# Mutating a nanobody against a Nocardioides IclR regulatory protein

An arginine stands out on one helix of this target, a long, positively charged side chain among valines and leucines. The target is an IclR regulatory protein from an unclassified Nocardioides, possibly just one domain of it, and the binder is a 122-residue nanobody. Every structure and outcome here came from a prediction model, and no binding was measured.

Target sequence: MNSRSSRPRAISRMGTRLPLHATGVGKVLLAHAPADVRDRVLGELAAVTPDTVTSRRVLAGQLERVRRDGYATTTEEMTLGASSVAVPVQVDGATVAAMGVVVADFRRHRARLLAGLLVAAAGVGRGLGQAPS

Starting nanobody: EVQLQASGGGLVQAGGSLRLSCAASGSNGIVLDMAWYRQSPGKERELVAKSRNPDHSYADSVKGRFTISNDAAKNTVDLQMNSLKPEDTAVYYCNAILLRNSVFLYSLLDVWGQGTQVTVSS

Computed backbone of the complex, before any changes:
Amino acid sequence: MNSRSSRPRAISRMGTRLPLHATGVGKVLLAHAPADVRDRVLGELAAVTPDTVTSRRVLAGQLERVRRDGYATTTEEMTLGASSVAVPVQVDGATVAAMGVVVADFRRHRARLLAGLLVAAAGVGRGLGQAPS
Amino acid sequence: EVQLQASGGGLVQAGGSLRLSCAASGSNGIVLDMAWYRQSPGKERELVAKSRNPDHSYADSVKGRFTISNDAAKNTVDLQMNSLKPEDTAVYYCNAILLRNSVFLYSLLDVWGQGTQVTVSS
Repeated sequence: MNSRSSRPRAISRMGTRLPLHATGVGKVLLAHAPADVRDRVLGELAAVTPDTVTSRRVLAGQLERVRRDGYATTTEEMTLGASSVAVPVQVDGATVAAMGVVVADFRRHRARLLAGLLVAAAGVGRGLGQAPS
Repeated sequence: EVQLQASGGGLVQAGGSLRLSCAASGSNGIVLDMAWYRQSPGKERELVAKSRNPDHSYADSVKGRFTISNDAAKNTVDLQMNSLKPEDTAVYYCNAILLRNSVFLYSLLDVWGQGTQVTVSS
């Protein structure tokens, strides 16, 4: 949801706070970003819903678990009734992107969605590693 | 592909002013953060100004003299440099952190422009 605000006028959107901390893909990107990049893009952790994580200490713990576990999940942090699952896309051991989905019935589909995302992300990572740049 | 282009450099006498501009082209992403850096010969690149509305920040050496701003009409991020000193002589670089997406893929990109030379004579 939050990533749908992408637009072609990149400079005119300077200063906009996107709630990367409230989505699975955002948490994967934040977890694997260099610390200075993470600090530059994070601002105040705005509450989007009552369930949004708004503590920097709590968020840091979540990001450490994302780095350890290789995926992120969110439950109603961005949109009530919605959950997300995301995984890193890696080239040569470095995370270069995040891939994720938003779902309404997270618990029934968690294992299947995660497995599918991991397979898809591995495939995309192999393709990116072989593409001329 | 996102490219940043810095312009506006030149030669100016101490006490003078210059306005640098940073233009982005080819972007399908959202700018999350924008900054100006500079590098003097023999020194490491240093942060000069960081534009995050409302929390602009500046290196101590330029506070009160330099102002970063967004020019929506030109689609640029500008650095107004007043009361210039010889120690401000450097190559100035603009830098942006972008969020880019393509269907299910999301990336943070750290993009740098080519520098523009600022020379302040005494």

Residues are numbered sequentially along each chain, without an antibody numbering scheme. In the starting model, the arginine, target Arg40, formed a salt bridge with binder Asp33 and a hydrogen bond with binder Asn95. CDR1 and part of the framework lay along the target loop running from Ile11 to Leu18. CDR3 covered a hydrophobic surface and hydrogen-bonded to the strand backbone at target Val96 and Ala98.

Each mutant was built on, and compared with, the best design so far, called the working design.

## L99V

With L99V in CDR3, predicted binding was unchanged. Binder Leu99 had only grazed target Leu18, Leu20 and Leu29, whereas the shorter valine settled against Leu20. The nanobody repositioned, bringing its Leu108 onto target Val37 but losing Asp33's packing against target Arg40 and Arg52's hydrogen bond to that residue's backbone. Gains and losses may have cancelled, and the mutation was not kept.

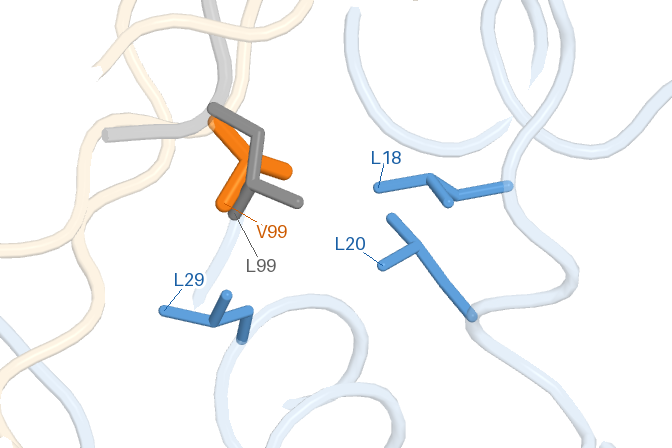
L99V near target Leu18, Leu20 and Leu29, with the old side chain in gray, the new one in orange and target residues in blue. In every panel, a dashed line is a polar contact in that particular model; only those that persist from model to model count as bonds in the text.

## I97F

The CDR3 mutation I97F was predicted to diminish binding. Binder Ile97 rested against target Val37, Arg40 and Val41, and phenylalanine touched the same residues, so the contacts alone do not explain the decline. A broad, flat ring may fit this helix face less well than a compact, branched side chain. Isoleucine stayed.

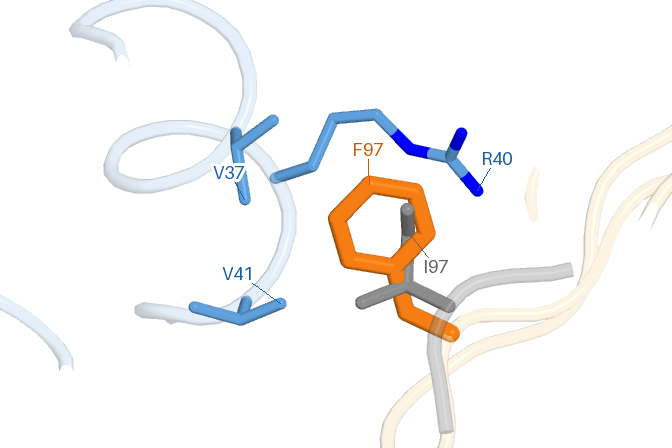
I97F beside target Val37, Arg40 and Val41.

## G29W + L99W

G29W + L99W was expected to bind about as well as the working design. In CDR1, binder Gly29 had brushed target Ala10, and tryptophan reached Ile11. In CDR3, Trp99 turned light contacts with target Leu18, Leu20 and Leu29 into full packing. Large aromatic rings suit such hydrophobic partners, yet the added contact brought no net benefit, and neither mutation was retained.

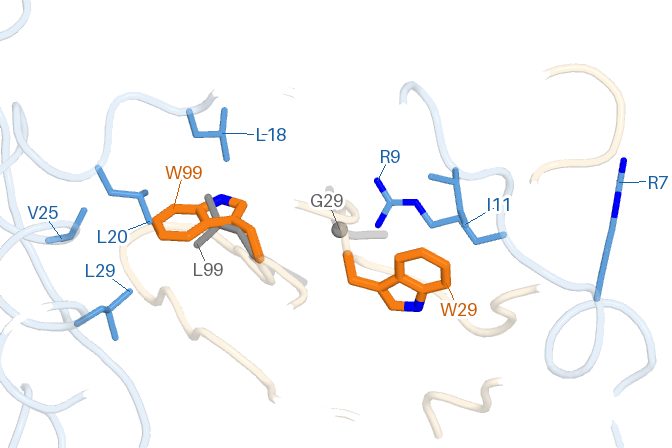
G29W + L99W with target Arg7, Arg9, Ile11, Leu18, Leu20, Val25 and Leu29.

## N28D

N28D in CDR1 left predicted binding unchanged. Neither asparagine nor aspartate held a consistent contact with the target. Although the target's N-terminal stretch is rich in arginine, the new negative charge found no lasting partner, and the starting sequence remained the working design.

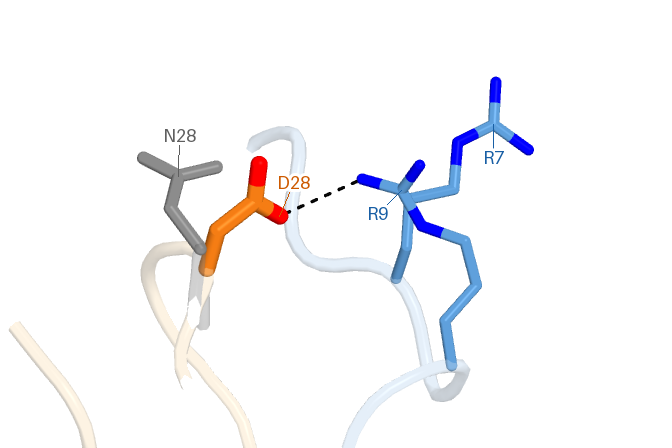
N28D with target Arg7 and Arg9.

## V103G

The CDR3 mutant V103G was expected to be a stronger binder. Neither valine nor glycine made a persistent target contact, but the nanobody adopted a different position. Glycine allows backbone angles that valine resists, so it may have helped CDR3 arrange the neighbouring residues that do bind. That is an inference, since no direct contact accounts for the gain. V103G became the working design.

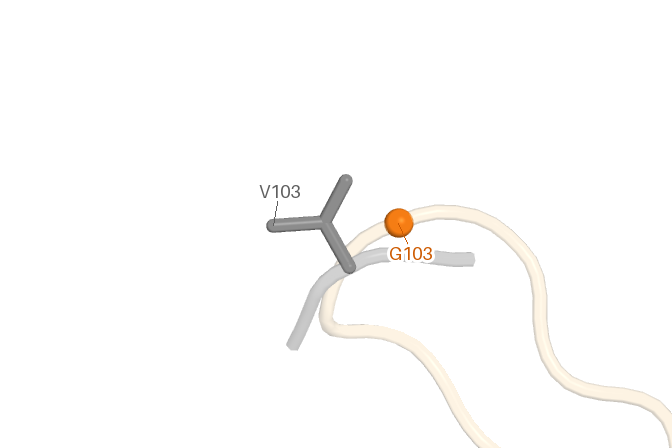
V103G, with no target residue close enough to be drawn.

## G29E

Predicted binding was unaffected by G29E. In the new working design, binder Gly29 lightly touched target Ile11, while glutamate had no regular partner. Framework Asn75 picked up a contact with target Ala10. The acidic side chain probably remained in solvent, and it was not adopted.

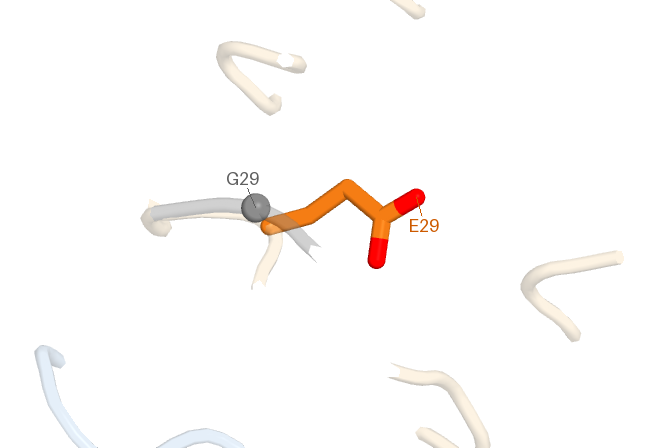
G29E, with no target residue near enough to show.

## H56D + N101R

Combining H56D in CDR2 with N101R in CDR3 made no appreciable difference to predicted binding. Neither position engaged the target consistently, before or after. As the nanobody moved, its Arg52 left the vicinity of target Arg17, easing a likely repulsion, but also lost its hydrogen bond to the backbone of target Arg40. These effects may have offset each other, and the pair was set aside.

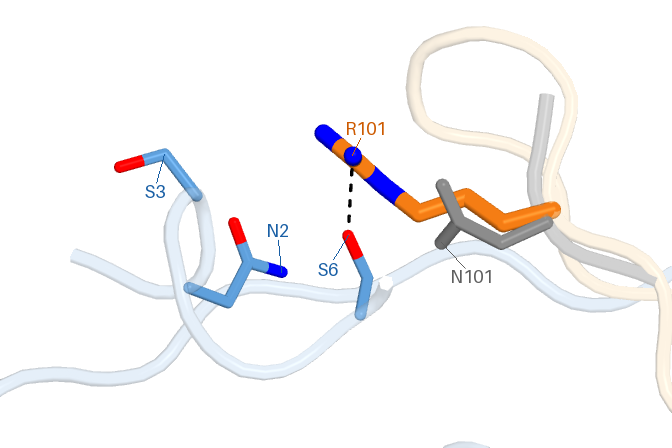
N101R with target Asn2, Ser3 and Ser6.

## D33E

The CDR1 mutant D33E was predicted to bind neither better nor worse. Glutamate, one carbon longer than aspartate, still lay against target Arg40 but no longer formed the salt bridge. Meanwhile, the backbones of binder Val31 and Asn53 hydrogen-bonded to that of target Gly15, and binder Arg52 bonded to the backbone of target Val41. Either these bonds compensated or the salt bridge had contributed little. The working design kept Asp33.

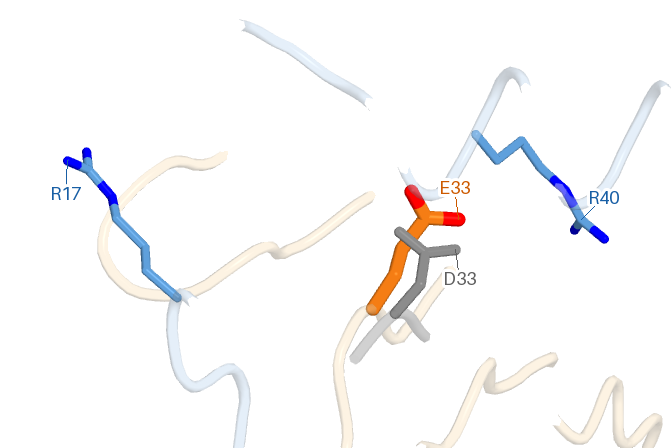
D33E near target Arg17 and Arg40.

## G29F + S107R

For G29F + S107R, predicted binding was unchanged. Phenylalanine in CDR1 gave up glycine's glancing contact with target Ile11 and found no replacement. In CDR3, arginine lay against target Ala97 just as serine had, its charge gaining no partner. Framework Val77 also lost contact with target Met14. Neither mutation was carried forward.

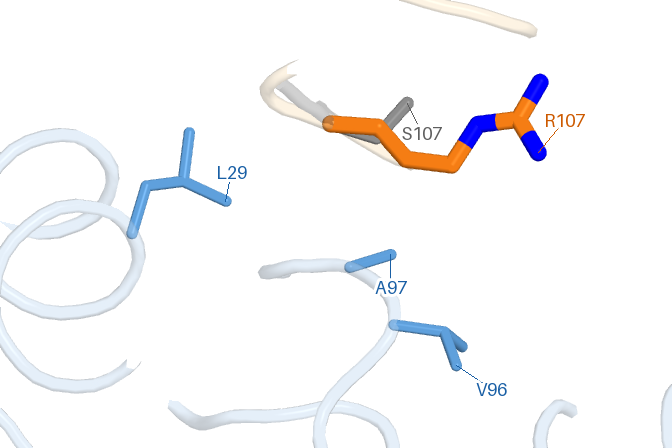
S107R beside target Leu29, Val96 and Ala97.

## L99T + F104Y

Predicted binding was reduced by the CDR3 pair L99T + F104Y. Binder Thr99 rested on target Leu20, as valine had earlier, in place of leucine's loose contacts with Leu18, Leu20 and Leu29. Tyr104 skimmed target Ala98 and Met99, as phenylalanine did, and also Gly100. Each mutation added a hydroxyl group near nonpolar surface, where shedding water can be costly without a hydrogen bond in return. The loss cannot be assigned to either alone, and both were discarded.

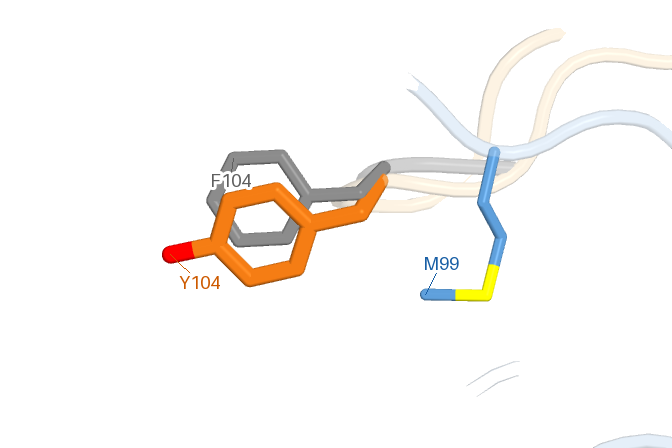
F104Y next to target Met99.

## F104N

F104N was expected to bind much like the working design. Asparagine preserved the faint contacts with target Ala98 and Met99 and added one with Gly100. Because a small polar residue could stand in for phenylalanine, the ring probably contributed little, and polarity at this position was not a problem in itself. The working design was left as it was.

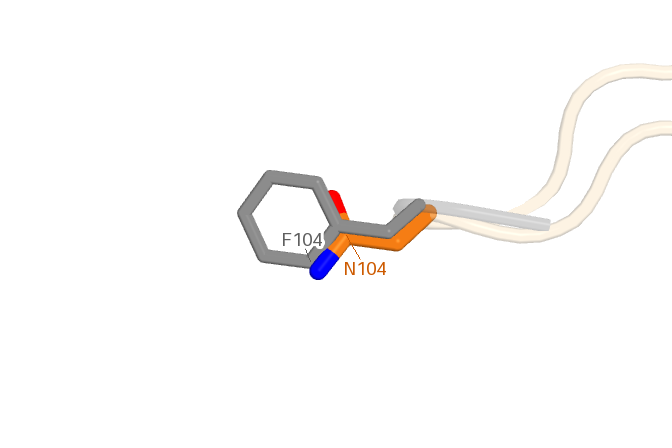
F104N, with no target residue within drawing range.

## G29Q + V31F

The CDR1 pair G29Q + V31F produced no clear change in predicted binding. Glutamine lost glycine's light touch on target Ile11. Binder Val31 had lain against target Ser12, whereas phenylalanine only brushed Gly15 and Thr16. One unfavourable pairing of positive charges replaced another, as binder Arg52 moved away from target Arg17 and binder Lys50 approached target Arg40. The pair was dropped.

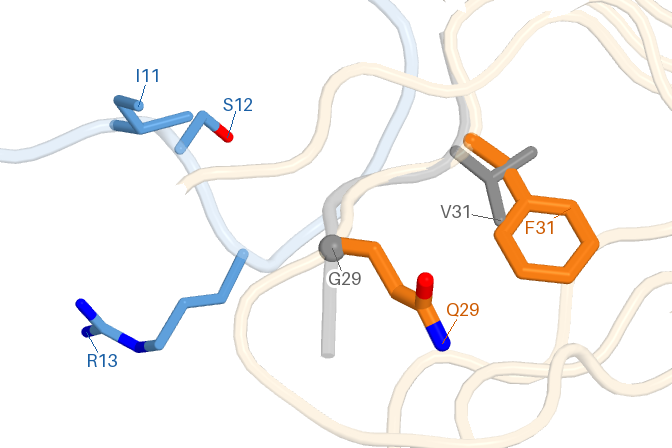
G29Q + V31F with target Ile11, Ser12 and Arg13.

## D33L + N53D

D33L in CDR1, together with N53D in CDR2, was predicted to boost binding. Leucine gave up the salt bridge but still lay against target Arg40, whose hydrocarbon stem can suit a nonpolar neighbour. Binder Asn53 had merely grazed target Gly15, while Asp53 formed a backbone-to-backbone hydrogen bond with it.

Elsewhere, binder Val31 paired with the backbone of target Thr16, and binder Leu32 reached target Leu20. Binder Arg52 bonded to the backbone of target Val41 and moved clear of Arg17.

D33E had produced some of the same hydrogen bonds without a predicted gain, so those bonds are probably not the whole explanation. Leucine's packing or the added negative charge near an arginine-rich loop may have helped, but neither mutation was tested alone. Both joined V103G in the working design.

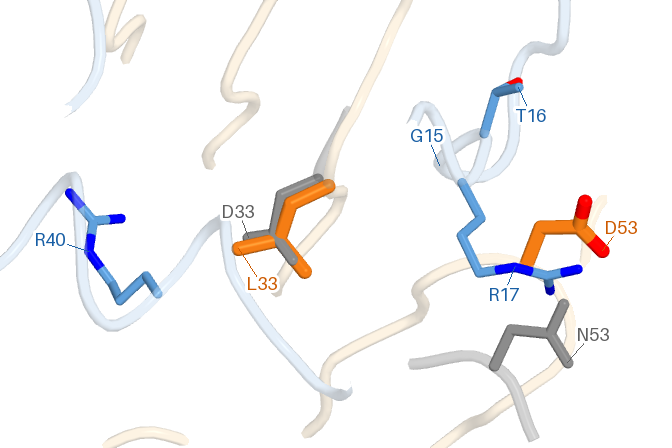
D33L + N53D with target Gly15, Thr16, Arg17 and Arg40.

## L32T

With L32T in CDR1, predicted binding held steady. Binder Leu32 had spanned target Leu18, Leu20 and Val41, and the smaller threonine kept only the leucines. The nanobody resettled, with its Ala24 meeting target Met14 and its Gly29 backbone bonding to target Ser12. Binder Val31 switched its backbone partner from target Thr16 to Leu18, while binder Arg52 lost its bonds to the backbone of target Arg40 and Val41. The rearrangement appeared to be an even trade, and Leu32 was kept.

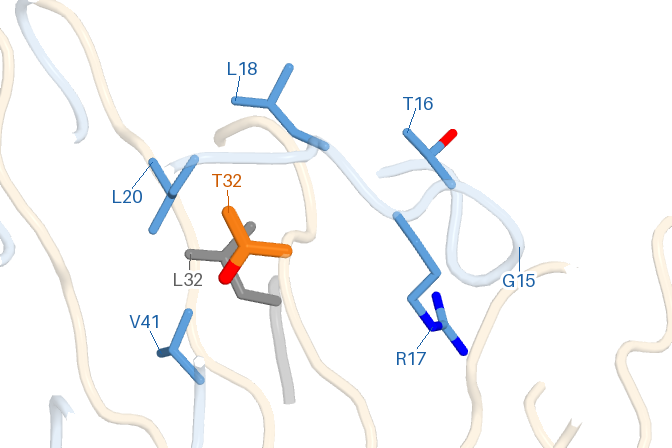
L32T among target Gly15, Thr16, Arg17, Leu18, Leu20 and Val41.

## L105V

The CDR3 mutant L105V was predicted to bind about equally well. Leucine had bridged target Met99 and Val124, while valine reached only Val124. Binder Phe104 gained a backbone hydrogen bond with target Gly100, and binder Ser107 exchanged its bond to the backbone of target Val96 for contact with Ala97. Small adjustments along the strand seem to have absorbed the shorter side chain. The mutation was not adopted.

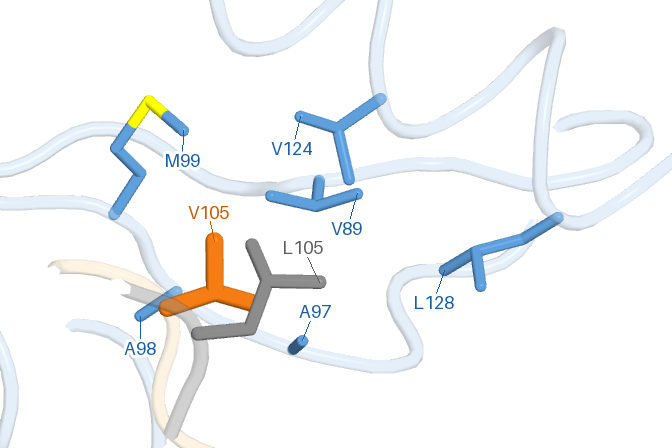
L105V with target Val89, Ala97, Ala98, Met99, Val124 and Leu128.

## The resulting design

The best design overall carried D33L + N53D + V103G. It was expected to be a far stronger binder than the starting nanobody, and its interface was predicted with confidence.

Final nanobody: EVQLQASGGGLVQAGGSLRLSCAASGSNGIVLLMAWYRQSPGKERELVAKSRDPDHSYADSVKGRFTISNDAAKNTVDLQMNSLKPEDTAVYYCNAILLRNSGFLYSLLDVWGQGTQVTVSS

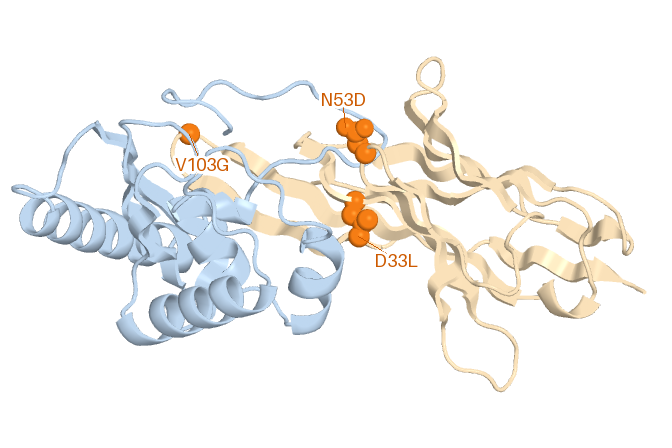
The final complex, with the target in pale blue, the binder in pale orange and side chains that differ from the start as orange spheres.

## What this target wants from a binder

The predictions favoured surrounding target Arg40 with both nonpolar and polar partners. In the final model, binder Leu33 and Ile97 lay against it, Asn95 hydrogen-bonded to it and Asp110 supplied a salt bridge, albeit close to the like charge of target Asp36. Binder Arg52 held the backbone of target Arg40 and Val41. Position 33 did not need to be acidic, and position 97 preferred isoleucine to an aromatic ring.

Aliphatic side chains suited the hydrophobic patches: binder Ile30 and Leu32 around target Leu18, and binder Leu105 across target Met99 and Val124. Positions 32 and 105 tolerated smaller replacements without benefit. Binder Tyr106, never mutated, covered target Val25, and framework Asn70 and Val77 met target Met14.

Backbone hydrogen bonds secured both sides of the site. Binder Val31 and Asp53 engaged the target loop at Thr16 and Gly15, while binder Tyr106 and Ser107 engaged the strand at Ala98 and Val96. The models also favoured glycine at binder position 103, possibly for the freedom it gave CDR3.

The changes to avoid, on these predictions, were I97F and the combination L99T + F104Y. Mutants adding bulk at binder positions 29, 31 or 99, or charge at positions 28, 29, 56, 101 or 107, offered no predicted advantage.